# Designing a minibinder against a pentapeptide repeat protein

The binder covers a stretch of loops at the C-terminal end of a pentapeptide repeat-containing protein from an unclassified Microcoleus. This surface mixes leucine and phenylalanine side chains with polar residues and exposed backbone. The binder, 68 residues long, meets it with two helices and the loops beside them.

Target sequence: MNEEEEEEEEEEEEKREAEWMRICNSRKRLWFEEVLRRYDAGERDFSLIKVNLTGDQCKDGYFSGVNLSGANFRESDLQRLVFYGQGINFSGADLSDLDLAYAHFEDADSSGANLSGACLWRANFRRADLTGANFSRSDLQETGFHLTNLSRCKF

Starting binder: MSFDTPDDREERRKFKNMKNQLENGEMSEEEIIKLLRIFKKNGEDDAVRILIEELGEELDPEEVKKFL

Co-folded model of the target and the binder:
């Protein structure tokens, strides 16, 4: 490659890097403890956030039983929170269009949740309550529904 | 007559609730057929069988045949 071609590649790479940084900065970064504190204070709009986790919080079952019912997570990045949230309460939450592949929803209360357009590939809802949940346009390939309450669901 | 496991009995109870919702219009035949397709694609053969046993007579026979 000549010098001119190398300079063009470096410029394009810097442009991609800058665009990546703008995308990353479009979301408000919140530690999960801050999300929970705000939720306990009555906040429900958690759209356009990125949840930060510590290494200790990335262990399976760490967030079991957490209550985030009614929370709006539209256009957010939950950054594996759902992989550690067995028995989590997302009832009535807006989880639409999120990447929830491999999510751990065993024993979850997700009744009335909006999961439309979500990627739920290999997510596991074993024994979950999904009464009234909306799965329209979601990717349910290899999704586990054993012993799941699917009453009044939309697909 | 089939001999259900405890899990099969619980699954059957949940599908009976869906039968009531189909009768009340709270759930459509289309939604049940979509669920059958999801179960079949995911290899949930027991769920397919039990759902057809509980709701099959309420569904279009031509659609049900695809799962037998």
């Amino acid at each position: 490659m000549n010098e001119e071609e190398e300079e063009e590649e470096e410029e394009e790479e810097e442009k991609r890097e800058a665009e990546w940084m703008r995308i990353c900065n479009s979301r408000k970064r919140l530690w999960f403890e801050e999300v929970l504190r705000r939720y306990d204070a009555g906040e429900r709009d958690f759209s356009l956030i990125k949840v930060n986790l510590t290494g200790d919080q990335c262990k399976d079952g760490y967030f079991s039983g957490v209550n985030l019912s009614g929370a709006n997570f539209r256009e957010s990045d939950l950054q594996r929170l759902v992989f550690y949230g067995q028995g989590i309460n997302f009832s009535g939450a807006d989880l639409s269009d999120l990447d929830l592949a491999y999510a751990h929803f065993e024993d979850a209360d997700s009744s009335g949740a909006n999961l439309s357009g979500a990627c739920l590939w290999r997510a596991n809802f074993r024994r979950a309550d999904l009464t009234g949940a909306n799965f329209s346009r979601s990717d349910l390939q290899e999704t586990g529904f054993h012993l799941t309450n699917l009453s009044r669901c939309k697909f | 007559m089939s001999f259900d496991t405890p899990d099969d009995r619980e699954e059957r109870r949940k599908f009976k609730n869906m039968k009531n919702q189909l009768e009340n219009g709270e759930m459509s035949e289309e939604e049940i057929i979509k669920l059958l397709r999801i179960f079949k694609k995911n290899g949930e053969d027991d769920a397919v069988r039990i759902l057809i046993e509980e709701l099959g007579e309420e569904l279009d026979p031509e659609e049900v045949k695809k799962f037998l």

Nothing here was measured in a lab: the structures and the verdict on each change all come from computer prediction. Each variant is compared with the parent sequence, meaning the best design up to that point. Substitutions are always in the binder.

## Helix 2 and its flanking loops

What does Glu44Met do in the loop after helix 2? The predicted effect is negative, and the parent sequence stays. Glu44 only grazes the target's Phe145, and methionine might seem a natural partner for an aromatic ring. However, the variant cannot be placed reliably on the target, so no contacts are available to explain the result.

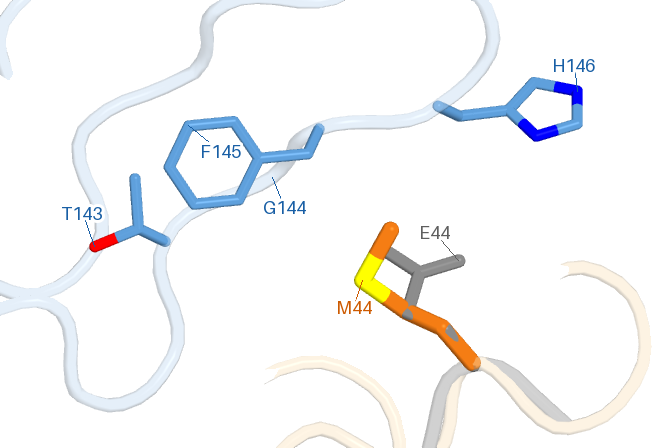
Glu44Met, laid onto the earlier design's pose near target residues Thr143 to His146, with the old side chain gray, the new one orange and the target blue. Dashes in these pictures mark polar contacts in a single prediction; the text follows the consensus of the predictions, so the two can differ.

How do Met27Phe, Asn42Leu and Glu44Tyr fare together? This variant is predicted to bind worse and is set aside. In the parent sequence, the loop residues Met27 and Glu44 make only glancing contact, whereas Asn42 in helix 2 hydrogen-bonds to the backbone of the target's Leu140, Glu142 and Thr143. A leucine side chain cannot form such bonds, which makes it a reasonable suspect. Still, the variant's position on the target is uncertain, and the substitutions cannot be judged separately.

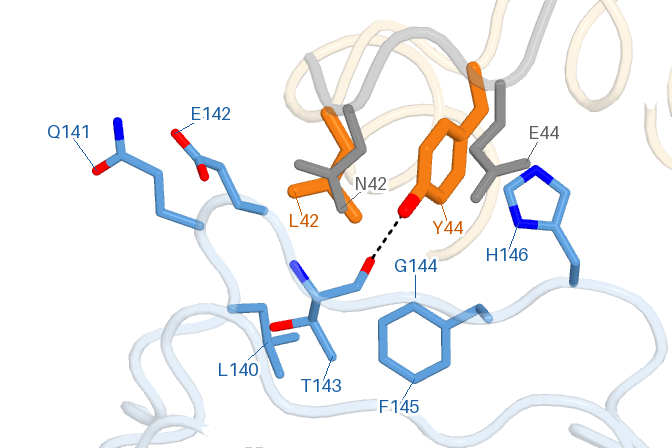
Asn42Leu and Glu44Tyr beside target residues Leu140 to His146.

What happens with Leu35Tyr, in the middle of helix 2? Computed binding goes down, so Leu35 stays. The leucine rests against the target's Leu150 and Phe155 in a hydrophobic contact. Tyrosine is larger and carries a hydroxyl that needs water or a bonding partner. It may fit this spot poorly, although the prediction offers no dependable arrangement in which to check.

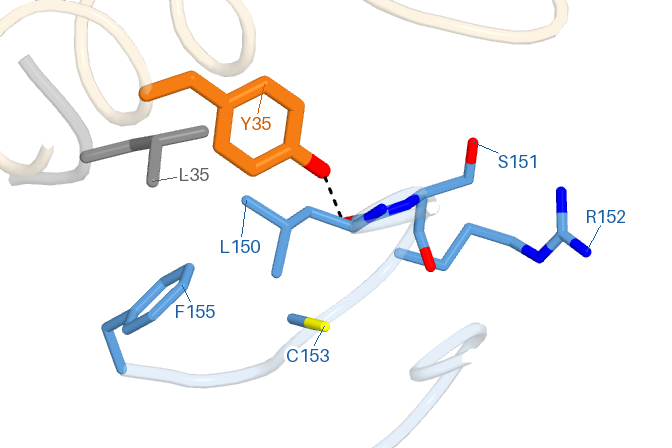
Leu35Tyr with target residues Leu150 to Cys153 and Phe155.

## Around the target's Arg152 and Phe145

What follows from Gln21Asp in helix 1? The variant is expected to be a much stronger binder and becomes the parent sequence. Gln21 hydrogen-bonds to the target's Ser151 and to the backbone of Arg152. Asp21 keeps those bonds and adds a salt bridge to the Arg152 side chain, so pairing a negative charge with a positive one is the likely benefit.

The rest of the interface adjusts as well. The binder's Met18 settles against the target's Leu150 as Phe39 eases away from it, and Glu11 and Lys14 lose their hydrogen bonds to the target's Leu147 backbone.

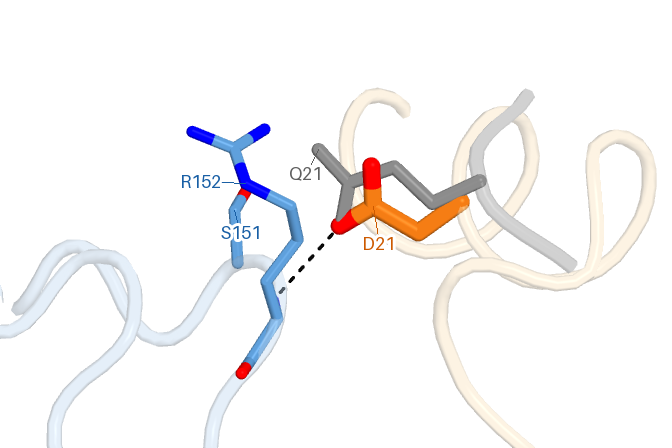
Gln21Asp beside the target's Ser151 and Arg152.

With Asp21 in place, what does Glu44Met do? Computed binding is essentially unchanged, and the substitution is not kept. Glu44 has no lasting contact in this parent sequence, while Met44 lies against the target's Phe145 and His146. The binder's Glu11 and Phe39 also regain contacts with the target's Leu147 and Leu150, but Asp21 loses its hydrogen bond to the Arg152 backbone. These gains and losses may cancel. The different result on the starting sequence shows that a substitution's effect can depend on the rest of the binder.

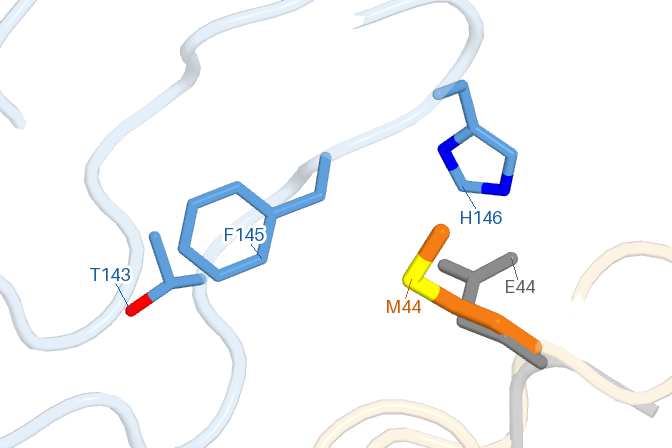
Glu44Met with the target's Thr143, Phe145 and His146.

What comes of combining Lys14Glu, Asp21Gln and Phe39Leu? The predicted effect is strongly negative, and none is carried forward. In the parent sequence, Lys14 leans on the target's Leu147 and Thr148, Asp21 pairs with Arg152, and Phe39 skims Phe145 and Leu150. The variant has no trustworthy bound structure. Returning to glutamine undoes the earlier gain at position 21 and probably explains some of the drop, but the other substitutions may contribute.

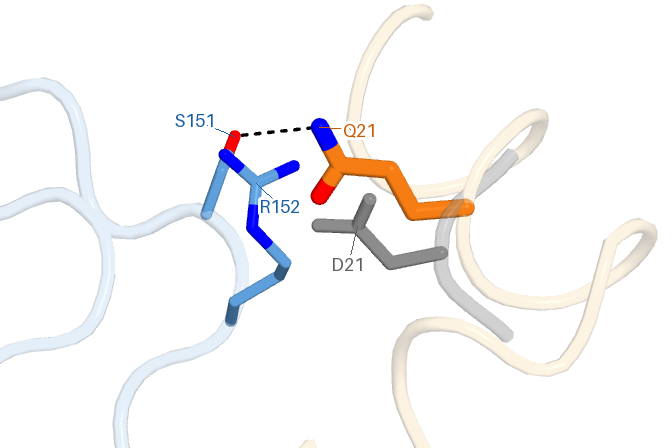
Asp21Gln next to the target's Ser151 and Arg152.

How does Phe39Tyr in helix 2 affect the design? The variant is predicted to bind worse, so phenylalanine remains. Both rings only brush the target's Phe145 and Leu150, and the binder's Lys14 even recovers its hydrogen bond to the Leu147 backbone. The contacts do not explain the decline. One possibility is that the added hydroxyl is unwelcome in these nonpolar surroundings.

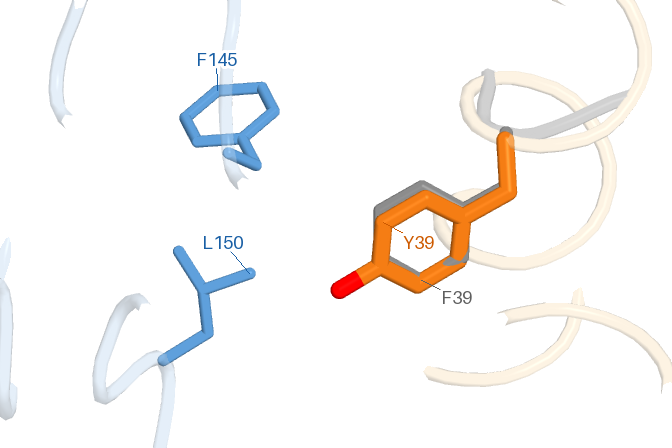
Phe39Tyr near the target's Phe145 and Leu150.

## Along helix 1

What is the result of Lys14Leu? Computed binding goes up, and Leu14 joins Asp21 in the parent sequence. Lys14 lies against the target's Leu147 and Thr148; leucine keeps those contacts and extends them to Asn149. A branched hydrocarbon side chain probably covers this patch better than a flexible one with a charged tip, and leucine also sits comfortably in a helix.

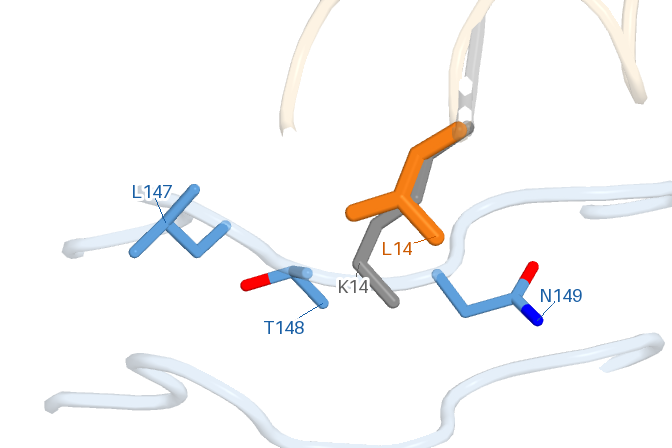
Lys14Leu with the target's Leu147, Thr148 and Asn149.

How does a variant carrying Glu11Lys, Asp21Tyr and Asn42Leu compare? It is expected to be a much weaker binder and is dropped. Glu11 only skirts the target's Phe145 to Leu147, but the other positions anchor opposite ends of the site: Asp21 hydrogen-bonds to Ser151 and the Arg152 backbone, and Asn42 to the backbone of Leu140, Glu142 and Thr143. Replacing both short polar side chains plausibly loosens both ends. With no reliable placement for the variant, the blame cannot be divided.

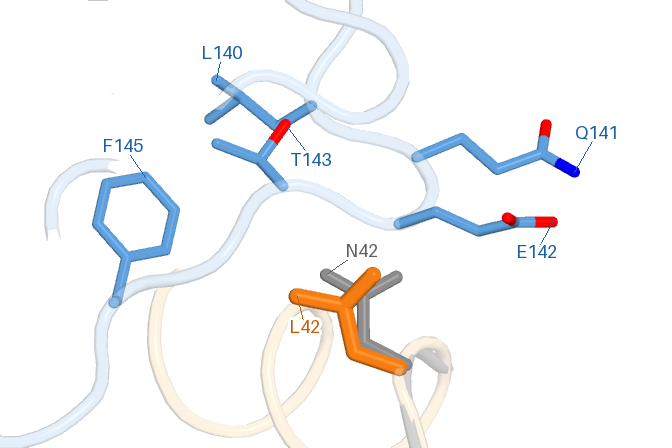
Asn42Leu, laid onto the earlier design's pose, with target residues Leu140 to Thr143 and Phe145.

What about Asp8Gln, near the start of helix 1? The predicted effect is neutral, and the parent sequence is retained. Neither aspartate nor glutamine makes sustained contact with the target here, which likely explains why removing the charge matters so little.

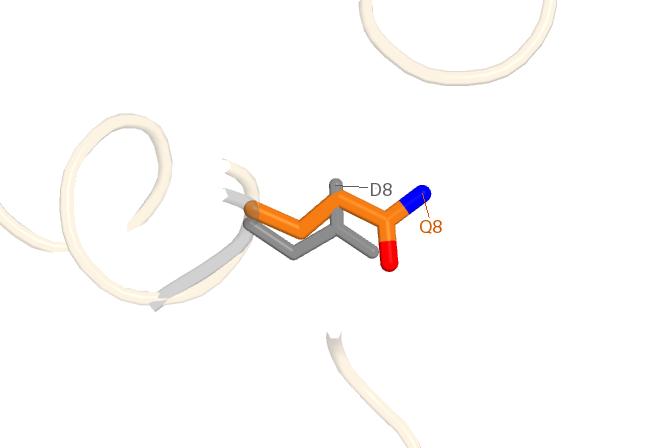
Asp8Gln, with no target residue close enough to be drawn.

What does Met18Ile do farther along the same helix? The variant is predicted to bind about as well as the parent sequence, which keeps Met18. Either side chain nestles against the target's Leu150, suggesting that this spot accepts more than one hydrophobic shape. The binder's Phe39 gains contact with Leu150, while Asp21 and Met27 no longer press against Arg152, with no clear net effect.

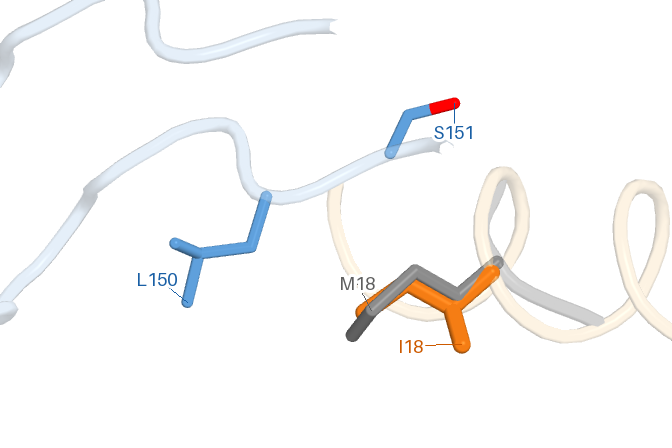
Met18Ile beside the target's Leu150 and Ser151.

## The edge strand region and the C-terminal residues

What happens when Asp7Trp, Asn17Ser and Asn42Lys are made at once? Computed binding goes down sharply, and the variant is discarded. Asp7 in helix 1 forms a salt bridge with the target's Arg126 and a hydrogen bond to His146; tryptophan loses these and keeps only the contact with Leu147. Position 17 stays at the fringe of the interface. Lys42 lies along the target's Glu142 to Gly144 without asparagine's backbone hydrogen bonds.

Elsewhere, the binder's Glu31 loses its bond to the Phe155 backbone. The missing polar contacts are a likely cause, though no single substitution is isolated.

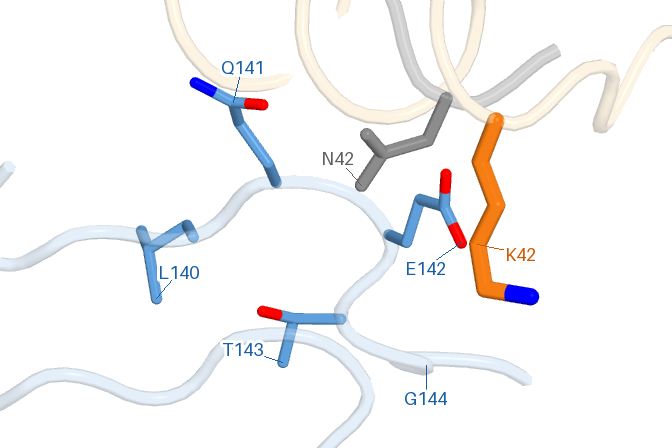
Asn42Lys with target residues Leu140 to Gly144.

How do Arg9Gln, Glu31Asp and Glu44Met perform as a set? The predicted effect is positive, and all three enter the parent sequence. Position 9 in helix 1 has no persistent target contact with either residue. Asp31 in helix 2 does what glutamate did, touching the target's Lys154 and hydrogen-bonding to the Phe155 backbone. Met44 adds contact with Phe145 and His146, while the binder's Glu11 regains its bond to the Leu147 backbone and Phe39 closes on Leu150.

Met44 makes the most visible difference, yet on its own it was unfavorable or neutral in earlier sequences. The credit therefore belongs to the combination.

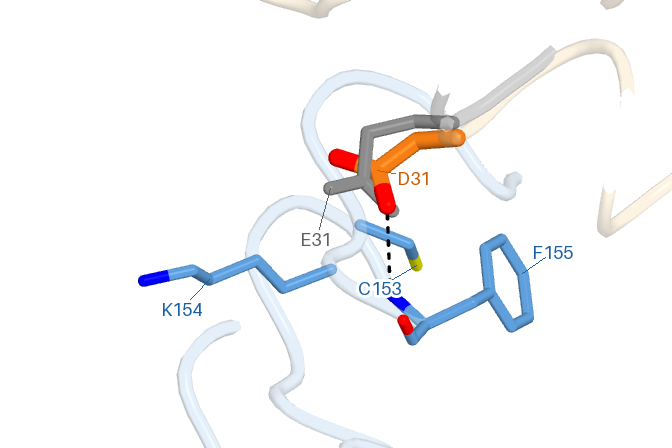
Glu31Asp beside the target's Cys153, Lys154 and Phe155.

What does Asn42Tyr do by itself? The variant is predicted to bind far worse, so Asn42 stays. Tyrosine rests on the target's Gln141 and Glu142 but gives up the hydrogen bonds to the backbone of Leu140, Glu142 and Thr143. The binder shifts on the target, and its Ile38 loses contact with Leu140. Asparagine's compact amide can both donate and accept hydrogen bonds, and it appears to hold this end in position. That reading also fits the variants containing Leu42 or Lys42.

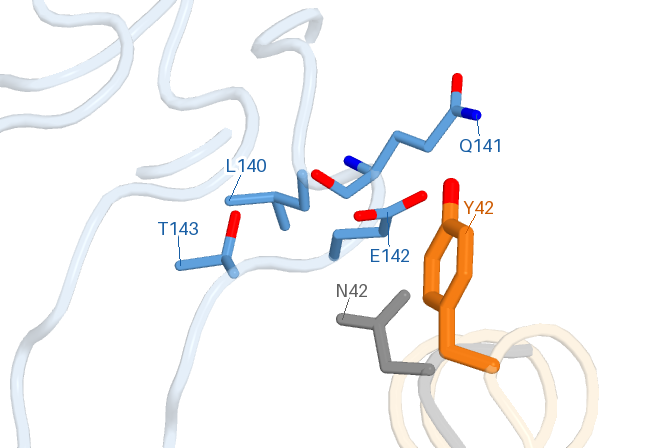
Asn42Tyr with target residues Leu140 to Thr143.

Where do Glu10Asp, Lys34His and Leu35His together leave the design? It is expected to be a far weaker binder, and the parent sequence stands. Before the change, Glu10 touches the target's Leu147, Lys34 lies along Phe155 and hydrogen-bonds to its backbone, and Leu35 contacts Leu150 and Phe155. Histidine lacks lysine's reach and is more polar than leucine, so the hold on Phe155 may suffer. This remains an inference, since the substitutions come together and the variant's placement is unresolved.

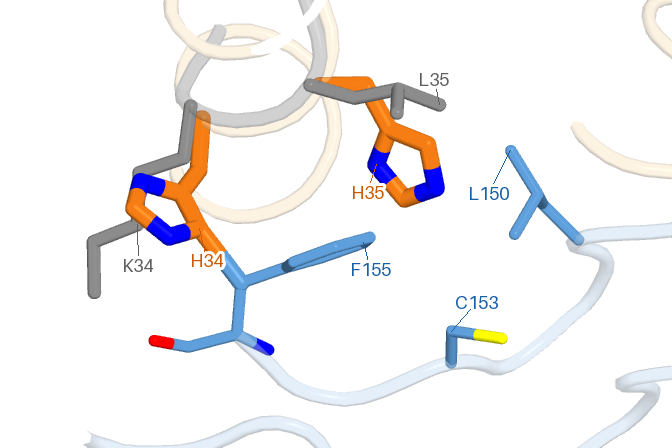
Leu35His and Lys34His near the target's Leu150, Cys153 and Phe155.

What is the effect of Leu35Val? Computed binding goes down, and leucine is kept. Valine still touches the target's Phe155 but no longer reaches Leu150. Nearby, the binder's Glu26 loses its salt bridge with Arg152, Asp21 and Asp31 draw back from Arg152 and Lys154, and Met27 picks up Ser151. Since tyrosine is also unfavorable here, the position seems to need leucine's size and shape as well as its hydrophobicity.

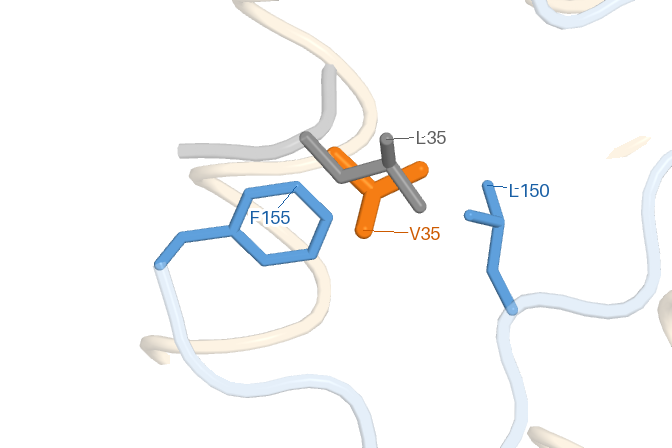
Leu35Val with the target's Leu150 and Phe155.

## The interface as a whole

The best design carries Arg9Gln, Lys14Leu, Gln21Asp, Glu31Asp and Glu44Met. It is predicted to bind far better than the starting sequence, and its interface is modelled with confidence.

Best design: MSFDTPDDQEERRLFKNMKNDLENGEMSEEDIIKLLRIFKKNGMDDAVRILIEELGEELDPEEVKKFL

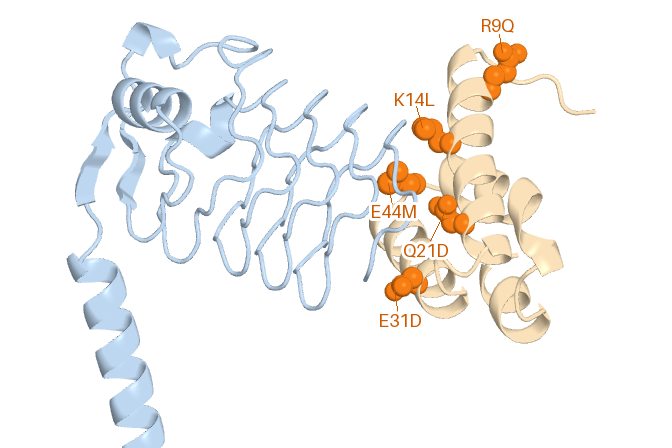
The whole final complex, with the target pale blue, the binder pale orange and side chains that differ from the start as orange spheres.

The predictions favor a hydrophobic center flanked by short polar anchors. The clearest anchors are binder Asp21, which engages the target's Ser151 and Arg152, and binder Asn42, which bonds to the backbone of Leu140, Glu142 and Thr143. The binder's Asp7 and Glu26 add salt bridges to the target's Arg126 and Arg152, and its Asp31 and Lys34 hold the Phe155 backbone, although none of these was varied alone.

In the center, the predictions favor leucine at binder position 14, over the target's Leu147 to Asn149, and at position 35, against Leu150 and Phe155. Binder Ile38 and Phe39 complete this patch. Position 18 accepts methionine or isoleucine, and the value of Met44 appears to depend on context.

The changes to avoid, on these predictions, are giving up the aspartate at 21, replacing the backbone-binding amide at 42, enlarging or shortening Leu35, and adding a hydroxyl to Phe39.